# Designing a minibinder against an OsmC family peroxiredoxin

The target was an OsmC family peroxiredoxin from Alphaproteobacteria.

Target sequence: MTKSNDDGAPRPQALVAGDLDDAGALNGRAGASEFSIGGGRAAGANPYELLSASLAACTAMTIRFQARRRKFPLSHVEVAVSYHHGGDGGRDSFERSITLEGNLGDDERAQLMQAANMCPVGRTLGLSADIRTNDNVSGGPAASYDDDLSELSIPNIDPD

Starting binder sequence: NPPSARVRATFEEAMKLAAEEDEDEDGSGVYAFPYGIEIGDEVGLSSDEKRELIQAIAERLREDIDDEEDLVALDELTALWLAYVRN

Folding the sequences together gives this model.
Amino acid sequence: MTKSNDDGAPRPQALVAGDLDDAGALNGRAGASEFSIGGGRAAGANPYELLSASLAACTAMTIRFQARRRKFPLSHVEVAVSYHHGGDGGRDSFERSITLEGNLGDDERAQLMQAANMCPVGRTLGLSADIRTNDNVSGGPAASYDDDLSELSIPNIDPD
Amino acid sequence: NPPSARVRATFEEAMKLAAEEDEDEDGSGVYAFPYGIEIGDEVGLSSDEKRELIQAIAERLREDIDDEEDLVALDELTALWLAYVRN
């Protein structure tokens, strides 16, 4: 359980916390937004829904900015994202379905669809990332778990 | 502090390429940000220099925007790119 960071360091971009005795839901914050994770079907989003929402949000924000910048007559944008586990060692994927409403010509529509590919979250998901892990032990040296994914014991599942 | 010569050169090139992509004299923030990062990576900008670059691009785009909703949209997009280059 983490308390507020009082050492002057910036707050983390996201925090999820909960007690083991809680009824299953974790409490989350991303920026100024609060949300629940887990706790059963009605309690909150699962992590892949949040990952999909992040890609959807970034895509919609990028499209909307381009439309505003270029003064294209976009009246509504929807971005739906589905996640697919790769299976058999294949690569995971996200499928993005974009709906653009408004009095848009073919060229304007094409430019907005192209803009969807300029979102930074999409670039991040398309690249490998390092995940570094630290044990925040109060009053003691912090443990480092650099390259944790390379040290994971993979279940005996046929990766082919 | 004023941007280093490398940051300024990267900024100018990114804005020029973005304008060519959109056929827009002022360039587009949609393209200027990723083009800036691509050039910045090529020339070896640090994370701090990339943040400075993103801020410079945003400042330039801000000059062409007078609608409050469009300024909010620019700020939101800028924050995404700042998070992308965050050290």
């Amino acid at each position: 359980m983490t308390k507020s960071n009082d050492d002057g360091a910036p707050r983390p971009q996201a925090l999820v916390a909960g007690d083991l005795d809680d009824a299953g839901a974790l409490n989350g914050r991303a920026g100024a937004s609060e949300f629940s994770i887990g706790g059963g079907r009605a309690a909150g989003a699962n992590p892949y829904e949040l990952l999909s929402a992040s890609l959807a949000a970034c895509t919609a924000m990028t499209i909307r900015f381009q439309a505003r910048r270029r003064k294209f007559p976009l009246s509504h944008v929807e971005v739906a994202v589905s996640y697919h586990h790769g299976g058999d060692g294949g690569r995971d994927s996200f499928e993005r379905s974009i709906t653009l409403e408004g009095n848009l010509g073919d060229d304007e529509r094409a430019q907005l669809m192209q803009a969807a590919n300029m979102c930074p979250v999409g670039r991040t998901l398309g690249l490998s990332a390092d995940i570094r892990t630290n044990d925040n032990v109060s009053g003691g040296p912090a443990a480092s778990y650099d390259d944790d994914l390379s040290e994971l014991s993979i279940p005996n599942i046929d990766p082919d | 502090n004023p941007p280093s010569a490398r940051v300024r050169a990267t900024f100018e090139e990114a804005m020029k390429l973005a304008a060519e992509e959109d056929e827009d004299e002022d360039g587009s923030g949609v393209y200027a940000f990723p083009y800036g990062i691509e050039i910045g990576d090529e020339v070896g900008l640090s994370s701090d220099e990339k943040r400075e670059l993103i801020q410079a691009i945003a400042e330039r785009l801000r000059e062409d925007i007078d609608d409050e909703e469009d300024l909010v949209a620019l700020d939101e997009l800028t924050a995404l790119w700042l998070a992308y280059v965050r050290n």

All structures and effects on binding described here were predicted by computer, not measured.

## The first two helices and their connecting loop

With E21A/D22E, the modelled interface improved over the starting design. Binder Ala21 gave up a hydrogen bond to target Gln114. Glu22 lost the aspartate's salt bridge to target Arg70, but kept hydrogen bonds to that residue and Gln66 and newly engaged Gln111. Binder Tyr31 also gained a hydrogen bond to the backbone of target Gln111, so better anchoring there may explain the result. This mutant became the parent, the design on which further replacements were made.

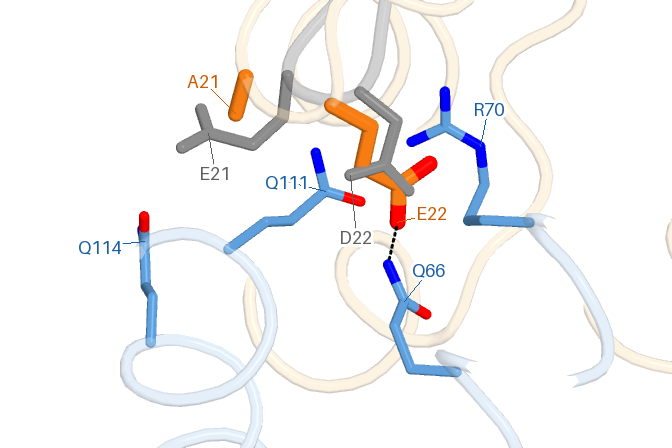
E21A and D22E are shown with target Gln66, Arg70, Gln111 and Gln114, with old side chains gray, new ones orange and target residues blue. Each close-up shows one of several predicted models, with close polar atoms joined by dashes; the text follows the consensus of the predictions, so the two can differ.

V30Y/Y31S/E38W/D67E made the modelled interface deteriorate sharply. Binder Tyr30 packed much as valine had, but Ser31 lost the tyrosine's contacts with target Gln66, Gln111, Gln114, Ala115 and Met118, probably because serine is too short. Binder positions 38 and 67 also lost their salt bridges to target Arg123 and Arg68, respectively. The parent was kept.

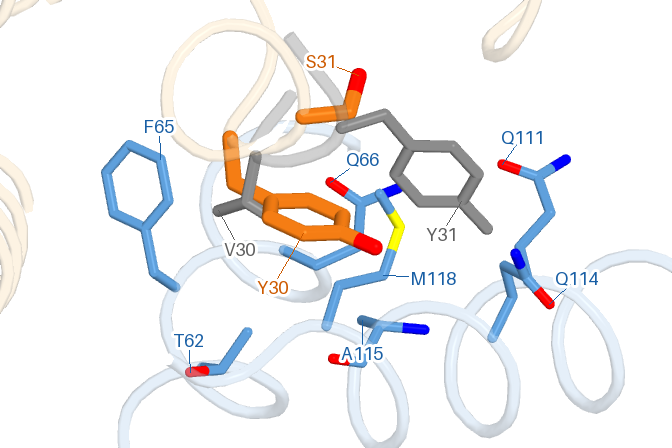
V30Y and Y31S are shown near target Phe65, Gln66, Gln111 and Met118.

Under S28D/P34A/I37M, the modelled interface deteriorated, and the parent stayed. In the binder's loop, Asp28 exchanged a backbone hydrogen bond with target Arg69 for a salt bridge. On helix 2, Ala34 still touched target Met118 but no longer Arg123, while position 37 made no lasting contact before or after. Binder Leu77 and Trp81 also lost some packing, which the new charge pair apparently could not offset.

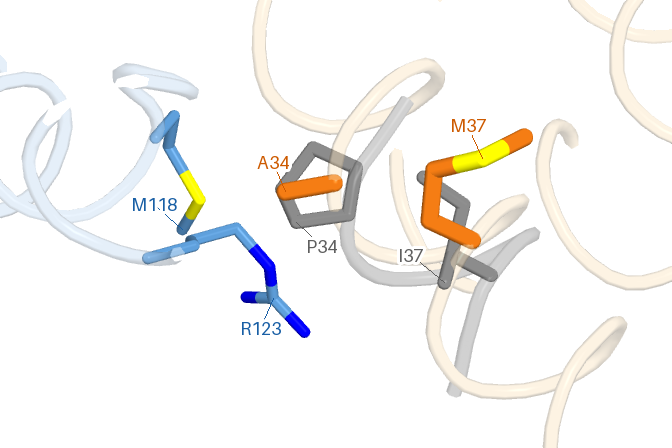
P34A and I37M are shown with target Met118 and Arg123.

For A21E/S28D/V30F/W81Y, the modelled interface deteriorated severely, and the mutant was dropped. The binder could not be placed reliably, so its new contacts were unknown. In the parent, Val30 lay against target Thr62, Phe65, Gln66 and Met118, and Trp81 covered the stretch from Met118 to Pro120, along with Arg123. Reshaping both nonpolar contacts at once may have spoiled the fit.

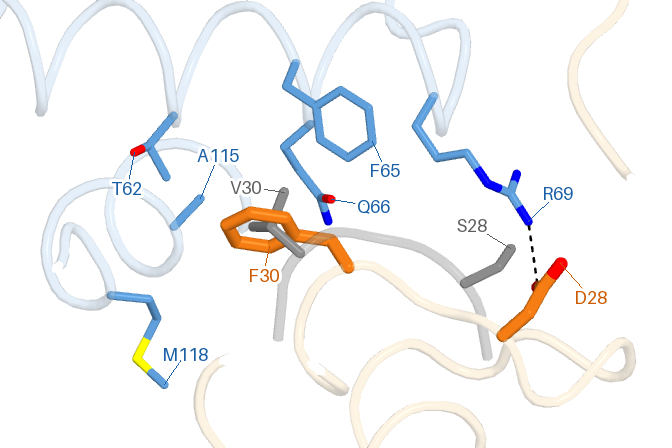
V30F and S28D are shown near target Thr62, Phe65, Gln66 and Arg69.

## The surface around target Phe65 and Pro120

V30A/L77M left the modelled interface essentially unchanged and was not carried forward. The smaller binder Ala30 retained packing with target Phe65 and Gln66 but lost Thr62 and Met118. On helix 4, Met77 touched target Met61, Thr62 and Phe65, as leucine had. Binder Phe33 and Tyr35 gained packing while Glu22 lost a hydrogen bond, so gains and losses may have cancelled.

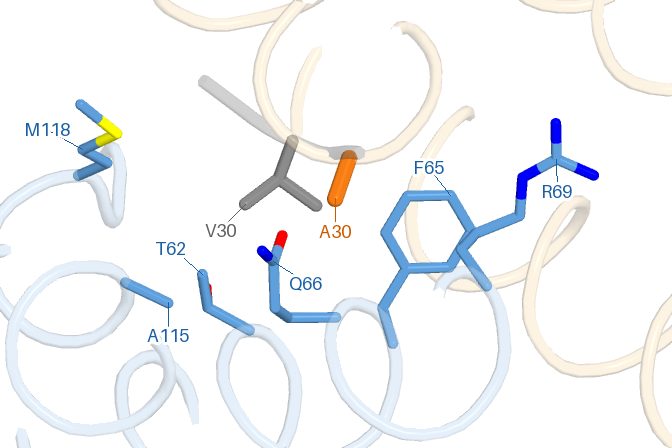
V30A is shown with target Thr62, Phe65, Gln66 and Met118.

The replacements E22T/D24E/G29Y/L77W caused the modelled interface to deteriorate. Binder Thr22 lost the glutamate's hold on target Gln66, Arg70 and Gln111, plausibly for lack of reach. Glu24 preserved a salt bridge to target Arg70, and Tyr29 added contacts with Phe65 and Arg69. The bulky binder Trp77 touched target Pro120 instead of Met61. The additions seemingly did not cover the losses, and the parent stood.

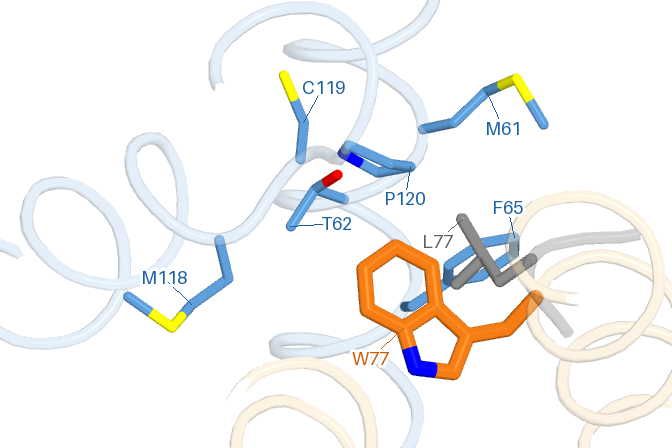
L77W is shown with target Met61, Thr62, Phe65 and Pro120.

Y35R/E69K/L80Y brought a steep deterioration of the modelled interface and was discarded. No dependable binding arrangement emerged. In the parent, binder Tyr35 only grazed the target, Glu69 paired with target Arg68, and Leu80 packed against target Met61 and Pro120. Added positive charge may have been repelled by this arginine-rich surface, or tyrosine may have crowded the leucine's site.

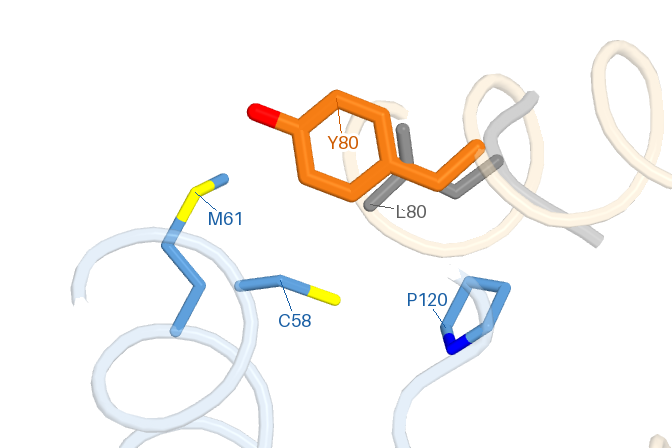
L80Y is shown with target Cys58, Met61 and Pro120.

With A5P/D24A/V30P, the modelled interface deteriorated, leaving the parent in place. Binder position 5 had no stable target contact in either form, and Ala24 lost the salt bridge to target Arg70. Pro30 kept much of valine's packing, but lost target Met118 and the backbone hydrogen bond to Gln66. Proline has no backbone NH and strains most helical positions, so either new proline could have disturbed the binder.

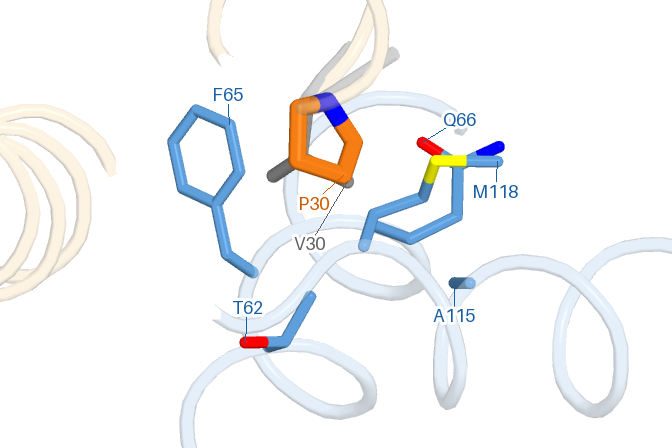
V30P is shown with target Thr62, Phe65, Gln66 and Met118.

## Helix 4 and its neighbours

The mutant E22N/E23D/L80F/W81F showed a marked deterioration of the modelled interface and was set aside. Its position on the target was too uncertain for contacts to be assigned. The replacements shortened binder Glu22, a hydrogen-bonding anchor, and the peripheral Glu23, while reshaping the Leu80 and Trp81 pair over target Pro120. Disturbing both ends of the interface may have been too much.

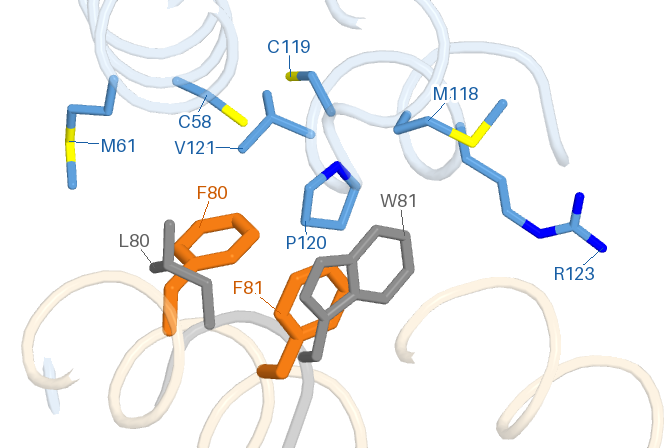
L80F and W81F are shown near target Met61, Met118, Pro120 and Arg123.

After I65E/L77W/W81M, the modelled interface deteriorated, so the parent was retained. Binder Glu65 traded packing on target Phe65 and Arg69 for a salt bridge to Arg69. Trp77 again touched target Pro120 rather than Met61, and Met81 kept only Pro120 of the tryptophan's former partners. Moving the large ring from binder position 81 to 77 apparently did not restore that coverage.

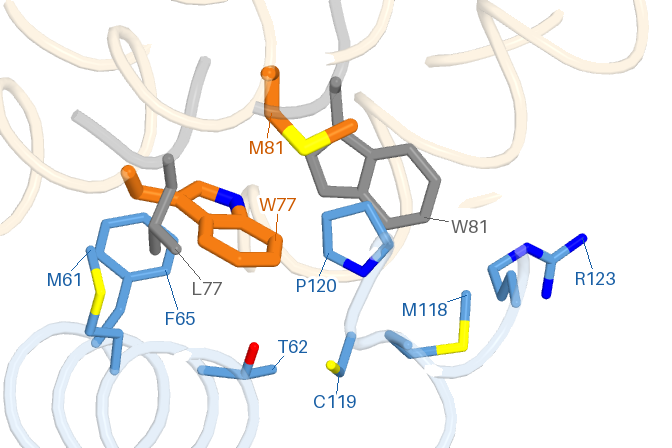
L77W and W81M are shown near target Met61, Phe65, Pro120 and Arg123.

D70R/Y84W made the modelled interface deteriorate greatly, and neither replacement was kept. No trustworthy complex was predicted. Binder Asp70 had formed a salt bridge with target Arg68, so arginine there would probably face repulsion. Tryptophan may also have fitted poorly where binder Tyr84 had packed on target Pro120 and hydrogen-bonded to Arg123.

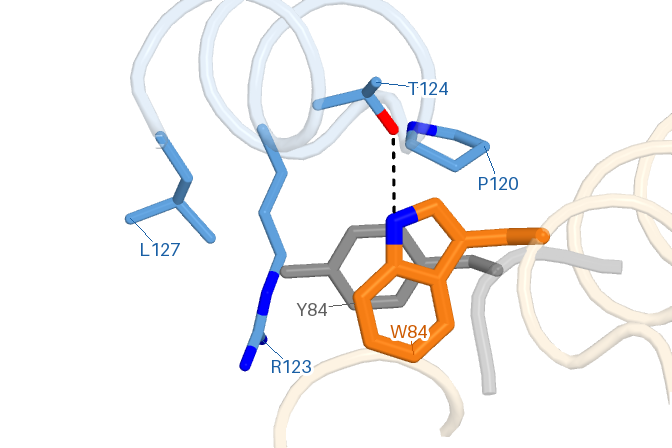
Y84W is shown with target Pro120, Arg123 and Thr124.

With Y35W/E69A/D70S/L74Y, the modelled interface deteriorated, and the parent remained. Binder Trp35 gained packing on target Met118, and Tyr74 touched target Phe65 as leucine had. However, binder Ala69 and Ser70 both lost salt bridges to target Arg68, and Tyr31 lost its hydrogen bond to Gln111. Removing the acids with little new packing in return may have contributed.

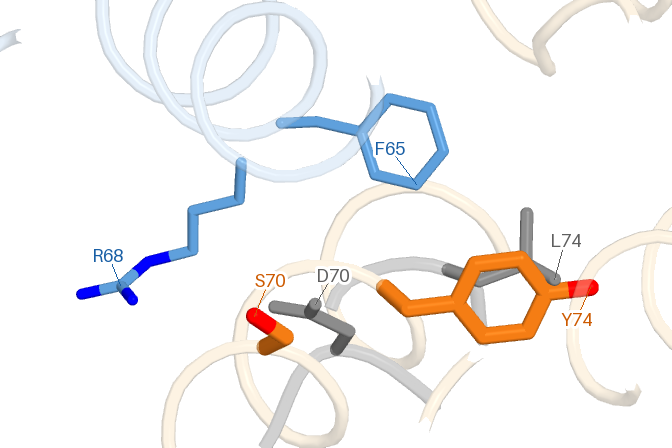
D70S and L74Y are shown with target Phe65 and Arg68.

## The contact faces of helices 2, 3 and 4

V30A/P34A/L77M improved the modelled interface and became the new parent. Binder Ala30 kept the backbone hydrogen bond to target Gln66, Ala34 packed on Met118, and Met77 preserved leucine's contacts. Binder Phe33 reached target Phe65, and Asp41 replaced Glu38 as the partner of target Arg123. Since V30A/L77M alone had been neutral, P34A made the difference in this background, perhaps by relaxing helix 2. It had not been enough alongside S28D/I37M, so its benefit may depend on context.

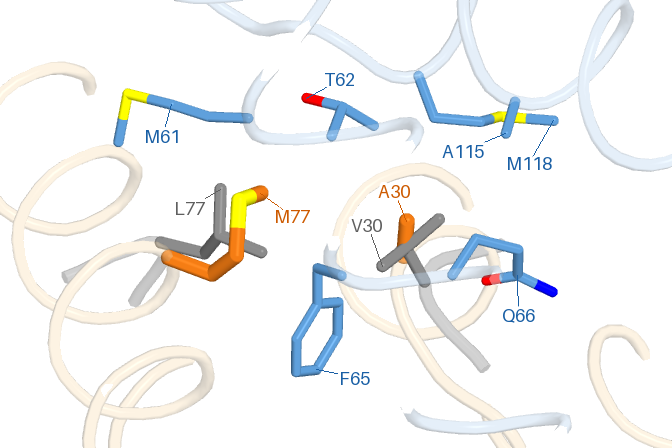
V30A and L77M are shown near target Met61, Thr62, Phe65 and Gln66.

With E42K/L61I/A73L/Y84H, the modelled interface improved, and all four replacements were carried forward. Binder position 42 stayed out of regular contact. Ile61 packed on target Phe65 and Arg69, and Leu73 on Arg64 and Arg68, where the old residues had made only glancing contacts. Binder His84 kept tyrosine's interactions and added packing and a hydrogen bond with target Thr124. Fuller packing probably helped, although no replacement was tested alone.

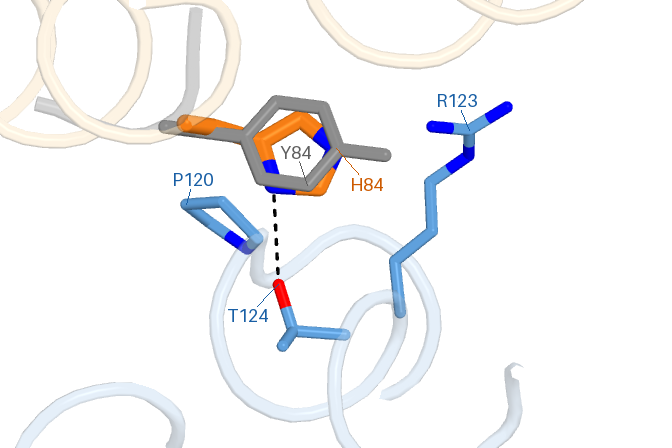
Y84H is shown with target Pro120, Arg123 and Thr124.

D24A/D70L led to an improvement in the modelled interface and was adopted. Binder Ala24 lost its salt bridge to target Arg70, but Glu22 formed one instead. Binder Leu70 gave up the salt bridge to target Arg68 and packed against Phe65, Arg68 and Arg69. Arginine's hydrocarbon stem offers a nonpolar surface, which leucine may exploit better than serine could, without the repulsion expected for arginine.

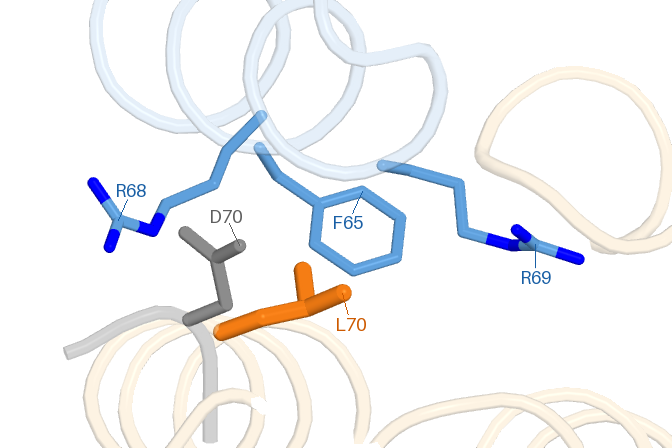
D70L is shown with target Phe65, Arg68 and Arg69.

## What the target asks of a binder

That last mutant was the best design overall, with a confidently modelled interface greatly improved over the start. It carried E21A/D22E/D24A/V30A/P34A/E42K/L61I/D70L/A73L/L77M/Y84H.

Final binder sequence: NPPSARVRATFEEAMKLAAEAEEAEDGSGAYAFAYGIEIGDKVGLSSDEKRELIQAIAERIREDIDDEELLVLLDEMTALWLAHVRN

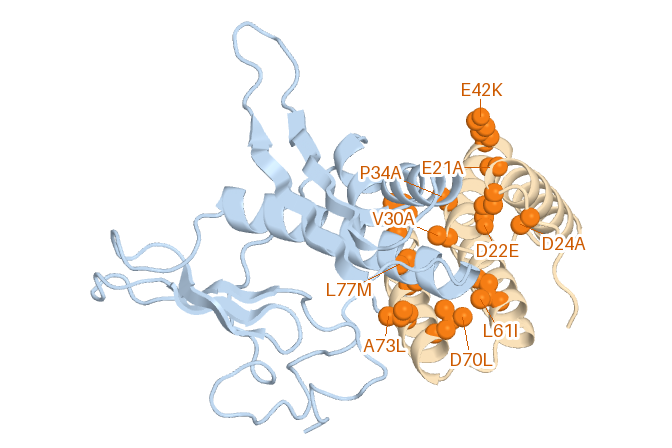
The final complex is shown with the target pale blue, the binder pale orange and side chains that differ from the start as orange spheres.

The predictions favor nonpolar side chains around target Phe65, supplied by binder Phe33, Ile61, Leu70, Leu73, Leu74 and Met77. They favor small residues at binder positions 30 and 34 together, beside a Tyr31 that spans target Gln111 to Met118. Binder Leu80 covers target Met61, Trp81 covers Pro120, and His84 offers a compact, polar ring to Arg123 and Thr124.

Around this core, the predictions favor a glutamate at binder position 22, reaching target Gln66, Arg70 and Gln111, and acids at positions 38, 41, 64 and 67 facing the target's arginines. Not every salt bridge was needed, as the final residues at binder positions 24 and 70 showed.

The changes to avoid, inferred from mutants with several replacements, are positive charges facing target Arg68, shortening binder Glu22 or Tyr31, replacing Trp81, and placing large rings at binder positions 30, 77 or 80.